# Fitting a nanobody to an ASCH domain

The nanobody covers an exposed strand edge on its target, an ASCH domain-containing protein from Thermoprotei, along with neighboring helices and loops. This surface mixes lysines and an arginine with hydrophobic and acidic side chains.

Target sequence: MKKLVFKLEYAGKILTGEKKTTIRLNTDLKEGETVEVYVGHVRIGRAIIKRINRKKLNELTDEEIKADGFSSREALLRELAKIYGMKRINSNPDVYIIEFSLI

Starting nanobody: EVQLVESGGGVVQPGGSLRLSCAASGFTLSNDFVYWYRQAAGIERELIASIIDDEIILYVDSVKGRFTISRDNSENTMYLQMNSLRAEDTGLYYCARHEVKEYPDSYDVDPDKYYWGQGTLVTVSS

The two are predicted to dock like this:
Amino acid sequence: MKKLVFKLEYAGKILTGEKKTTIRLNTDLKEGETVEVYVGHVRIGRAIIKRINRKKLNELTDEEIKADGFSSREALLRELAKIYGMKRINSNPDVYIIEFSLI
Amino acid sequence: EVQLVESGGGVVQPGGSLRLSCAASGFTLSNDFVYWYRQAAGIERELIASIIDDEIILYVDSVKGRFTISRDNSENTMYLQMNSLRAEDTGLYYCARHEVKEYPDSYDVDPDKYYWGQGTLVTVSS
Repeated sequence: MKKLVFKLEYAGKILTGEKKTTIRLNTDLKEGETVEVYVGHVRIGRAIIKRINRKKLNELTDEEIKADGFSSREALLRELAKIYGMKRINSNPDVYIIEFSLI
Repeated sequence: EVQLVESGGGVVQPGGSLRLSCAASGFTLSNDFVYWYRQAAGIERELIASIIDDEIILYVDSVKGRFTISRDNSENTMYLQMNSLRAEDTGLYYCARHEVKEYPDSYDVDPDKYYWGQGTLVTVSS
């Protein structure tokens, strides 16, 4: 069973249910897949991957960005750039909005 | 870049002891699931020991009571102490960890994919 490990700064939003998505430029997760969810080193439980939607980065809505746990588009873009590089982000790539639900 | 380097293999008589080392770079051992595998000639790799979250979760029956897994976080190194060695323990010994992919808010650990070392040979013969 794959492990989905959230960084510690998202712990509160994961536990309250405020954060129900993770946004990535690539994924090998599949709809209907069960994963084990961690925050840092702490196991939270299991989740099901409910939906995986693909769209262009610039088509993300403010609602989707907030649901992903970011306060602004700039904050999300900054974190994406750390992983993927500014060139990749500026090309307006496809992104995957991965919705999960704790079981 | 993730690298794992095994060392400490050699030739030993039955009943002897060896200590294998697995030096890790590109990740921190204390934060990951790390394993020892072995492979005899013509046989698939076999899991023999693992460390998870400061607990030892698995020894296979054939090594239980004879092998001890441990780690030194200050050296980022995992060890396998092998006592009471038998001819059937002869093989190529690997350390391994799961493949990890990082994302803005998270990272994925795939239990079916591993980074492997090159292995260290253990020969038990009289």

Every structure and binding effect here is computed rather than measured. Residues are numbered sequentially along each chain, without an antibody numbering scheme. Each mutant is made from the template, meaning the best nanobody so far, and compared with it.

## CDR3 and the target's strand edge

True or false: P104I, D105Y and Y107L together change binding very little. False; predicted binding deteriorates. In the template, P104 rests against target E79, L80, I83 and Y84, D105 forms a salt bridge with target K19, and Y107 pairs backbones with target V5. The mutant cannot be placed reliably, and no single mutation can be blamed.

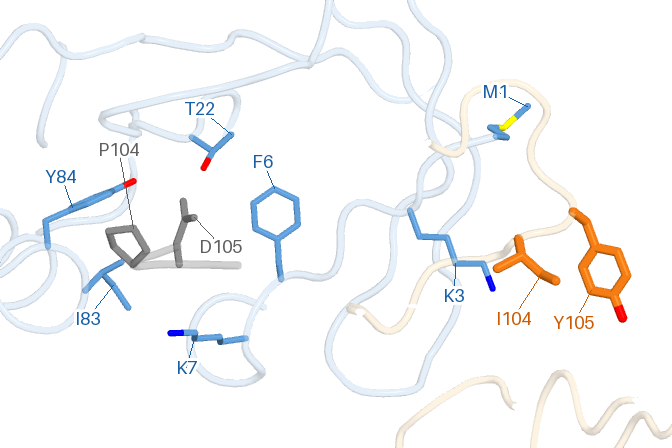
D105Y and P104I are overlaid on the template's pose near target F6, K7 and I83, with old side chains gray, new ones orange and target residues blue. The close-ups each come from a single predicted structure, whose polar contacts are dashed; the description keeps to bonds found in a majority of the models.

Do Y103E and V109Q compromise binding? Yes, they are predicted to. Y103 lies against target R24, and V109 against target K3. Glutamate might seem a natural partner for arginine, but the new arrangement is uncertain, and the polar replacements may sacrifice useful packing.

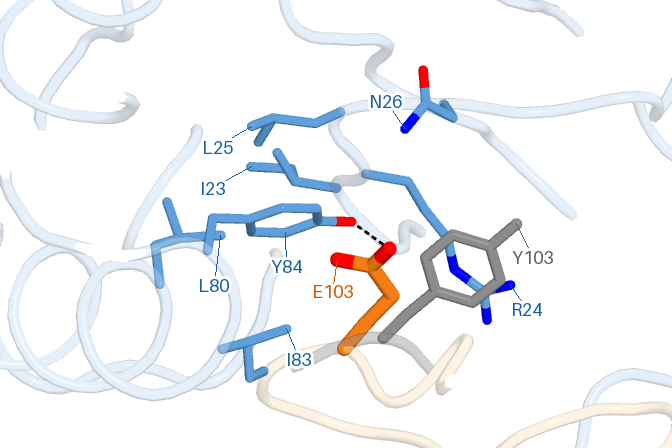
Y103E is shown with target I23, R24 and N26.

Does S106Y weaken binding? Yes, in the model it does. S106 touches target F6 and hydrogen-bonds to target R24. Tyrosine may be too long for this space, though there is no dependable structure to confirm it.

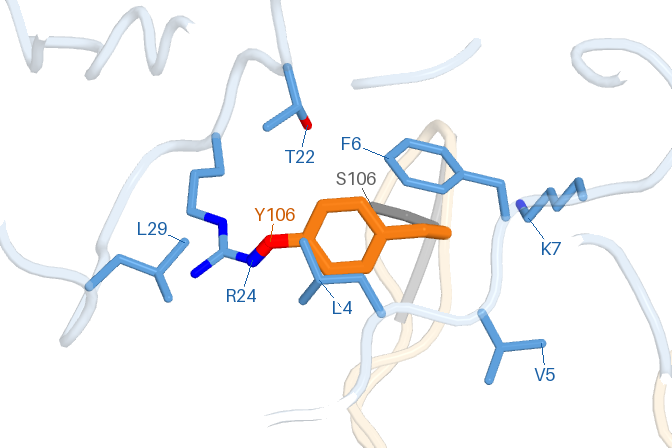
S106Y is shown with target F6, T22 and R24.

Would you expect P104F, S106V and V109D to hold the target more firmly? The prediction is less firmly. They enlarge the residue facing target L80 and I83, remove the hydroxyl that bonds to target R24, and add an acid beside target K3. With the pose unresolved, their effects remain entangled.

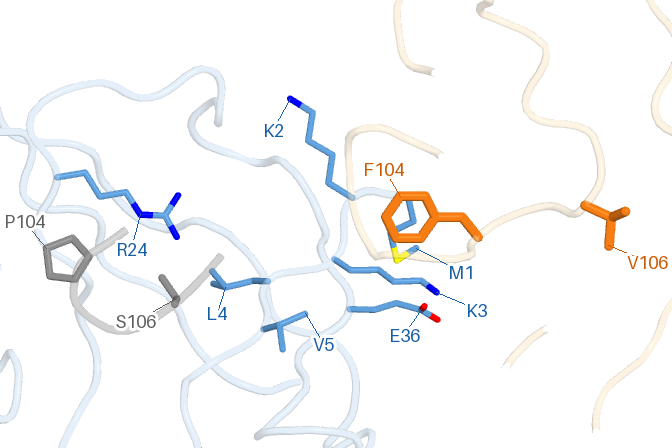
P104F and S106V are overlaid on the template's pose, with target K3, V5 and R24.

## CDR3 and the target's charged residues

True or false: E102D with D108E makes little difference. False; predicted binding improves, and this mutant becomes the template. The longer E108 keeps the salt bridge to target R24, adds one to target K2 and meets target L4. That plausibly outweighs the losses: D102 has no salt bridge to target K7, and the hydrogen bonds from Y103 to target K7 and from S106 to target R24 disappear.

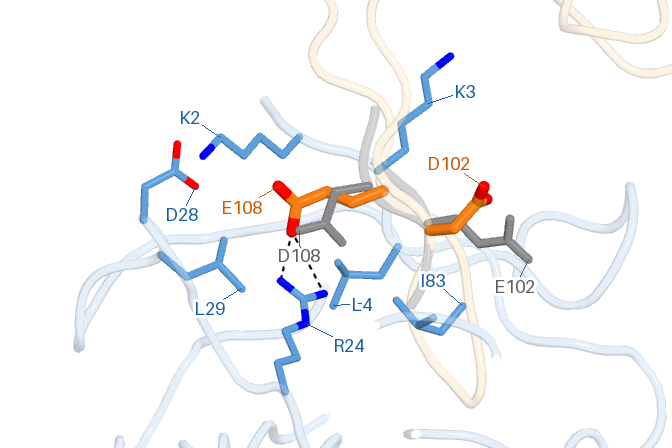
D108E and E102D are shown with target K2, L4, R24 and I83.

Do P104D, D105V and P111F compromise binding relative to this template? Yes, severely, according to the prediction. No trustworthy pose emerges, but D104 would bring charge to hydrophobic target L80 and I83, while V105 cannot bond to target K19 or T22 as aspartate does. F111 replaces a proline that touches target M1.

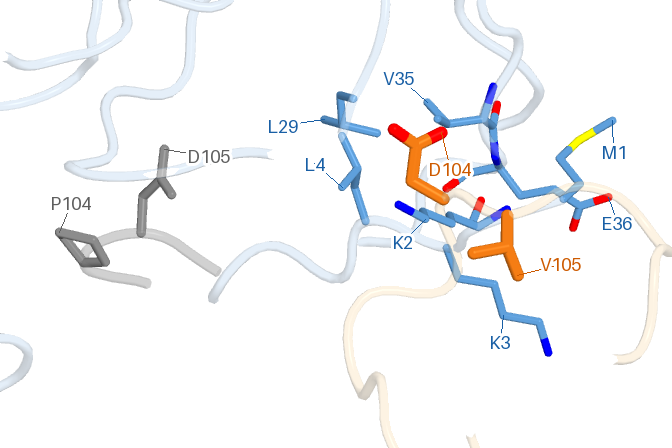
D105V and P104D are overlaid on the template's pose, with target M1, K2 and L4.

Do S106P, D110T and P111I weaken binding? Yes, computed binding falls sharply. The original residues touch target F6, K2 and M1, respectively. The new geometry is unclear, but adding one proline and removing another could distort the stretch that runs along the target's strand.

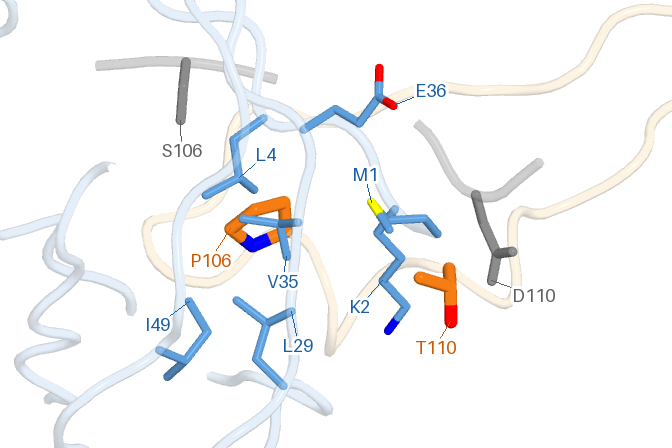
S106P and D110T are overlaid on the template's pose, with target M1, K2 and L4.

Do you think E108D, V109W and D110I give a firmer hold? No, the predicted hold is far weaker. The template's residues here line target K2, K3 and L4. Shortening one acid, removing another and putting tryptophan between them may spoil that fit, although the mutant's own contacts are unknown.

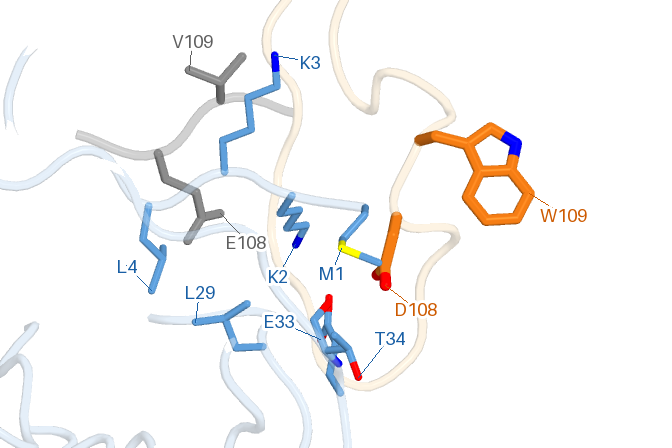
E108D and V109W are overlaid on the template's pose near target K2, K3 and L4.

True or false: E108D alone barely changes binding. False; modelled binding deteriorates. The pose is uncertain, but the charge is unchanged, so glutamate's extra methylene probably supplies the reach to engage both target K2 and R24. This supports D108E as a contributor to the earlier gain.

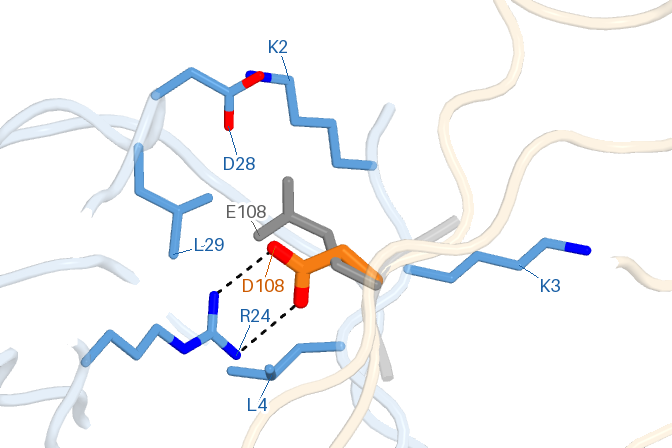
E108D is shown with target K2, L4 and R24.

## Around target V5, K7 and H41

Do N31T, E55D and D102E compromise binding? No, they are a predicted improvement, and all three enter the template. E102 regains its salt bridge to target K7 and packs against target I83. T31 gives up contact with target H41, and position 55 has no steady partner before or after. Elsewhere, binder F33 meets target V5, and binder I52 meets target G40 and H41. The restored bridge is a plausible cause, but it is not tested alone.

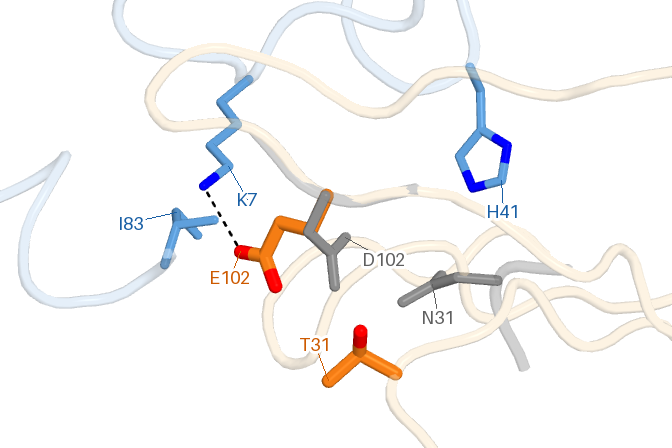
D102E and N31T are shown with target K7, H41 and I83.

Does Y107I weaken binding? Yes, it is predicted to. Isoleucine keeps the backbone bond to target V5 and packs against that residue, but loses tyrosine's contact with target K7. Binder F33 and I52 also lose their new contacts, suggesting that the ring helps seat the neighboring loops.

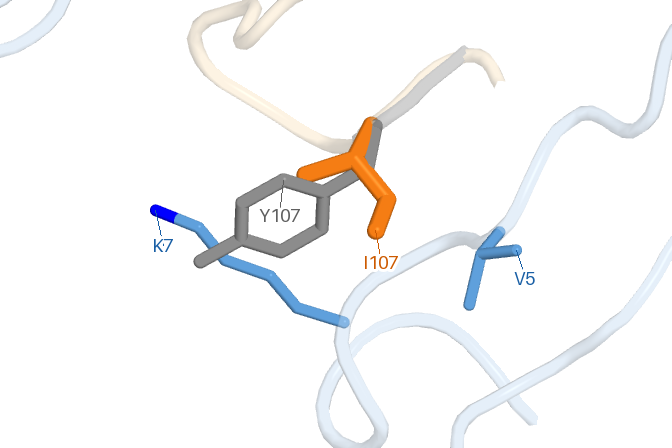
Y107I is shown with target V5 and K7.

What is your guess: do S50T and Y107D bind the target more firmly? No, much less firmly in the model. S50 only grazes target H41, whereas Y107 leans on target K7. Losing the ring seems the likelier problem, given Y107I, but no reliable structure settles it.

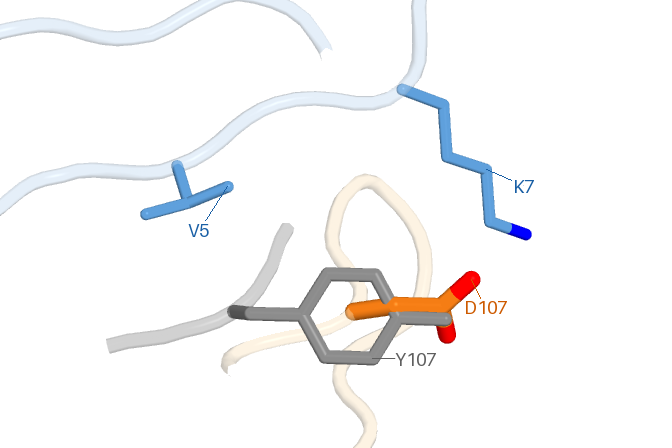
Y107D is shown with target V5 and K7.

True or false: I52S, L58T and S106H together change binding very little. True, as predicted, and the template stays. H106 packs against target L4, F6 and T22 and hydrogen-bonds to target T22 and R24, so this site can house a ring smaller than tyrosine's. Meanwhile, S52 and T58 let go of the target's H41 loop. The gains and losses may cancel.

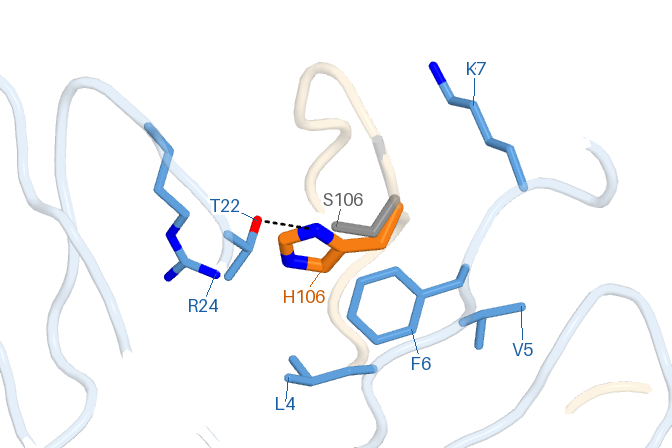
S106H is shown with target L4, F6, T22 and R24.

## Along the CDR3 backbone

Does D105P compromise binding? Yes, the predicted loss is large. D105 pairs backbones with target K7, while its side chain bonds to target K19 and T22. Proline has neither a backbone NH nor a carboxylate, so it could disrupt both kinds of contact, though its placement is uncertain.

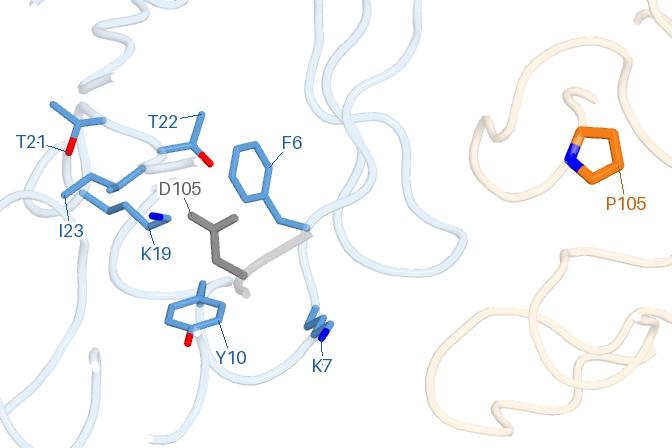
D105P is overlaid on the template's pose near target K7, K19 and T22.

Do E102P and P104G weaken binding? Yes, greatly, by the computed ranking. P102 cannot form a salt bridge with target K7, and G104 has no ring to rest against target L80 and I83. No clear pose emerges; shifting the loop's rigid point may also change its shape.

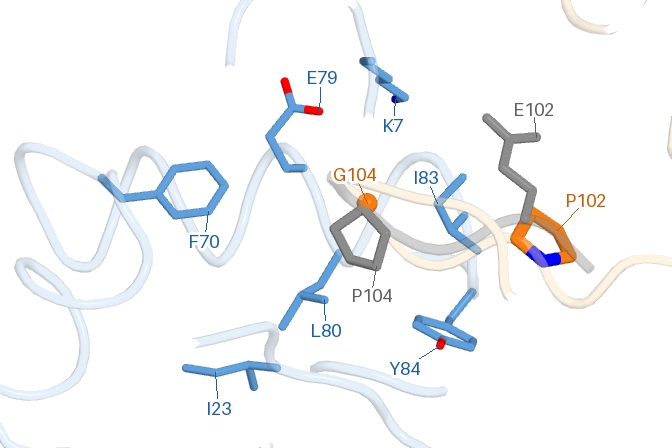
P104G and E102P are shown with target K7, L80 and I83.

Would you say V109E leaves the target more firmly bound? The model says less firmly. Glutamate keeps the backbone bond to target K3 and even adds a salt bridge to it. However, binder F33, I52 and I56 lose contact with target V5, G40 and L8, respectively, which may cost more than the charge pair returns.

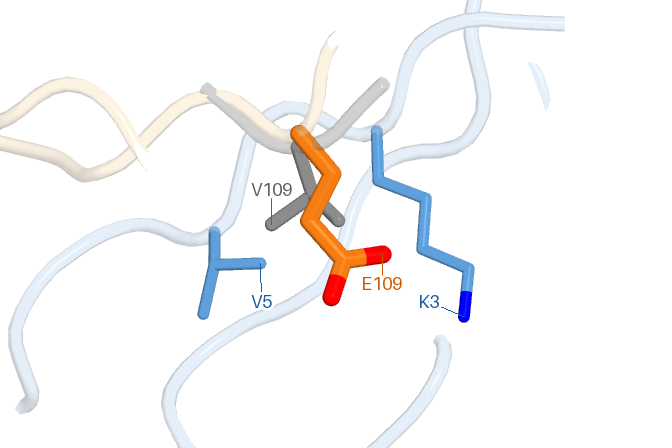
V109E is shown with target K3 and V5.

## CDR2 and the target's H41 loop

True or false: I57K hardly affects binding. False; predicted binding deteriorates. I57 only brushes target H41, and lysine finds no steady partner, so local contacts explain little. The F33, I52 and I56 contacts lost with V109E vanish here too, suggesting an indirect effect on how the nanobody sits.

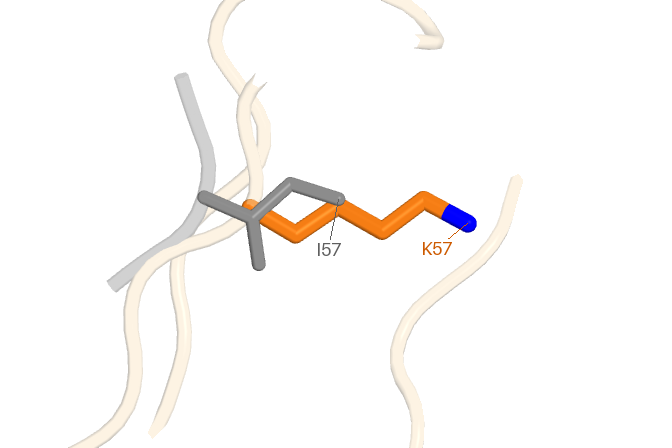
I57K is shown with the template overlaid on the mutant's pose and no target residue close enough to draw.

Does I56S compromise binding? No, it is a predicted improvement and becomes the template. Isoleucine packs against target L8 and H41, whereas serine only skims them and target G40. These contacts do not explain the gain, though a small polar residue might ease crowding.

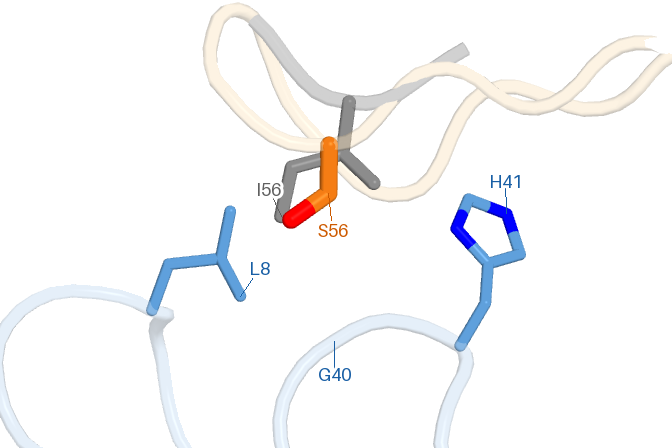
I56S is shown with target L8, G40 and H41.

## Beside target K19 and R24

Do Y103D and D105I weaken binding? Yes, they are expected to. D103 gains a salt bridge to target R24 and a hydrogen bond to target T22. I105 keeps the backbone bond to target K7 and adds packing on target F70, but gives up the polar bonds to target K19 and T22. Binder E108 also releases target K2 and L4. The losses apparently outweigh the gains.

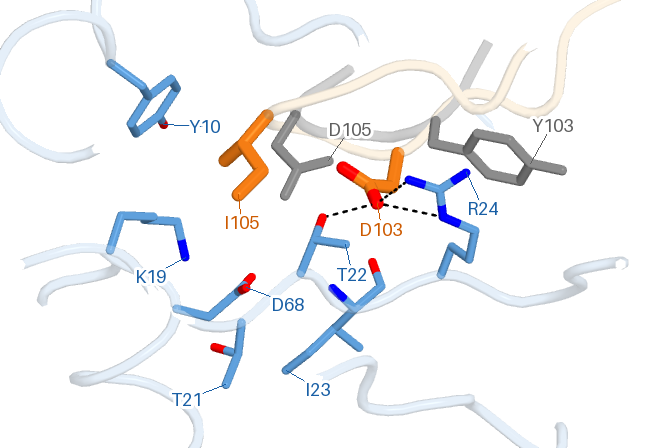
D105I and Y103D are shown with target K19, T22 and R24.

## The whole interface

The best design is the I56S mutant, which also carries N31T, E55D and D108E, with position 102 back at glutamate. It is predicted to bind far better than the start, and its interface is modelled with moderate confidence.

Final nanobody: EVQLVESGGGVVQPGGSLRLSCAASGFTLSTDFVYWYRQAAGIERELIASIIDDDSILYVDSVKGRFTISRDNSENTMYLQMNSLRAEDTGLYYCARHEVKEYPDSYEVDPDKYYWGQGTLVTVSS

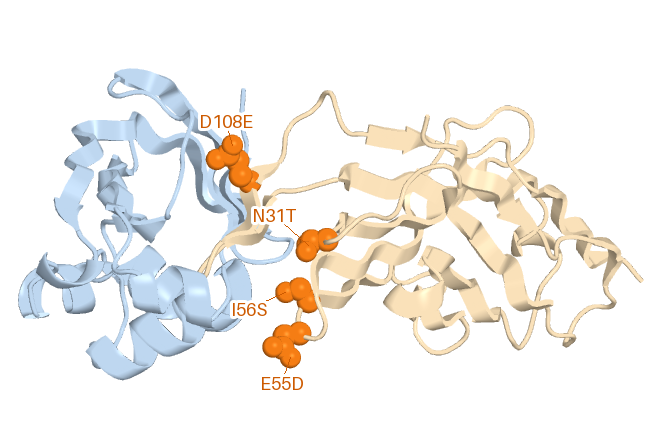
The final complex shows the target in pale blue, the nanobody in pale orange and side chains that differ from the start as orange spheres.

The predictions favor a CDR3 whose backbone at 105, 107 and 109 pairs with target K7, V5 and K3, and whose acids reach the target's basic residues. That means glutamate at 102 for target K7, aspartate at 105 for target K19, and glutamate at 108 for target K2 and R24. They also favor tyrosine at 107, valine at 109 and serine, or possibly histidine, at 106. Y103 and P104 supply packing worth keeping, although neither is changed alone.

Outside CDR3, the favored design sets hydrophobic F33, I52 and L58 against the patch formed by target V5, G40 and H41, with a small serine at 56. The predictions argue against proline at 105, tyrosine at 106, a shorter acid at 108 and lysine at 57. They also warn against adding an acid merely because a target lysine or arginine is nearby, since a new salt bridge can come with lost contacts elsewhere.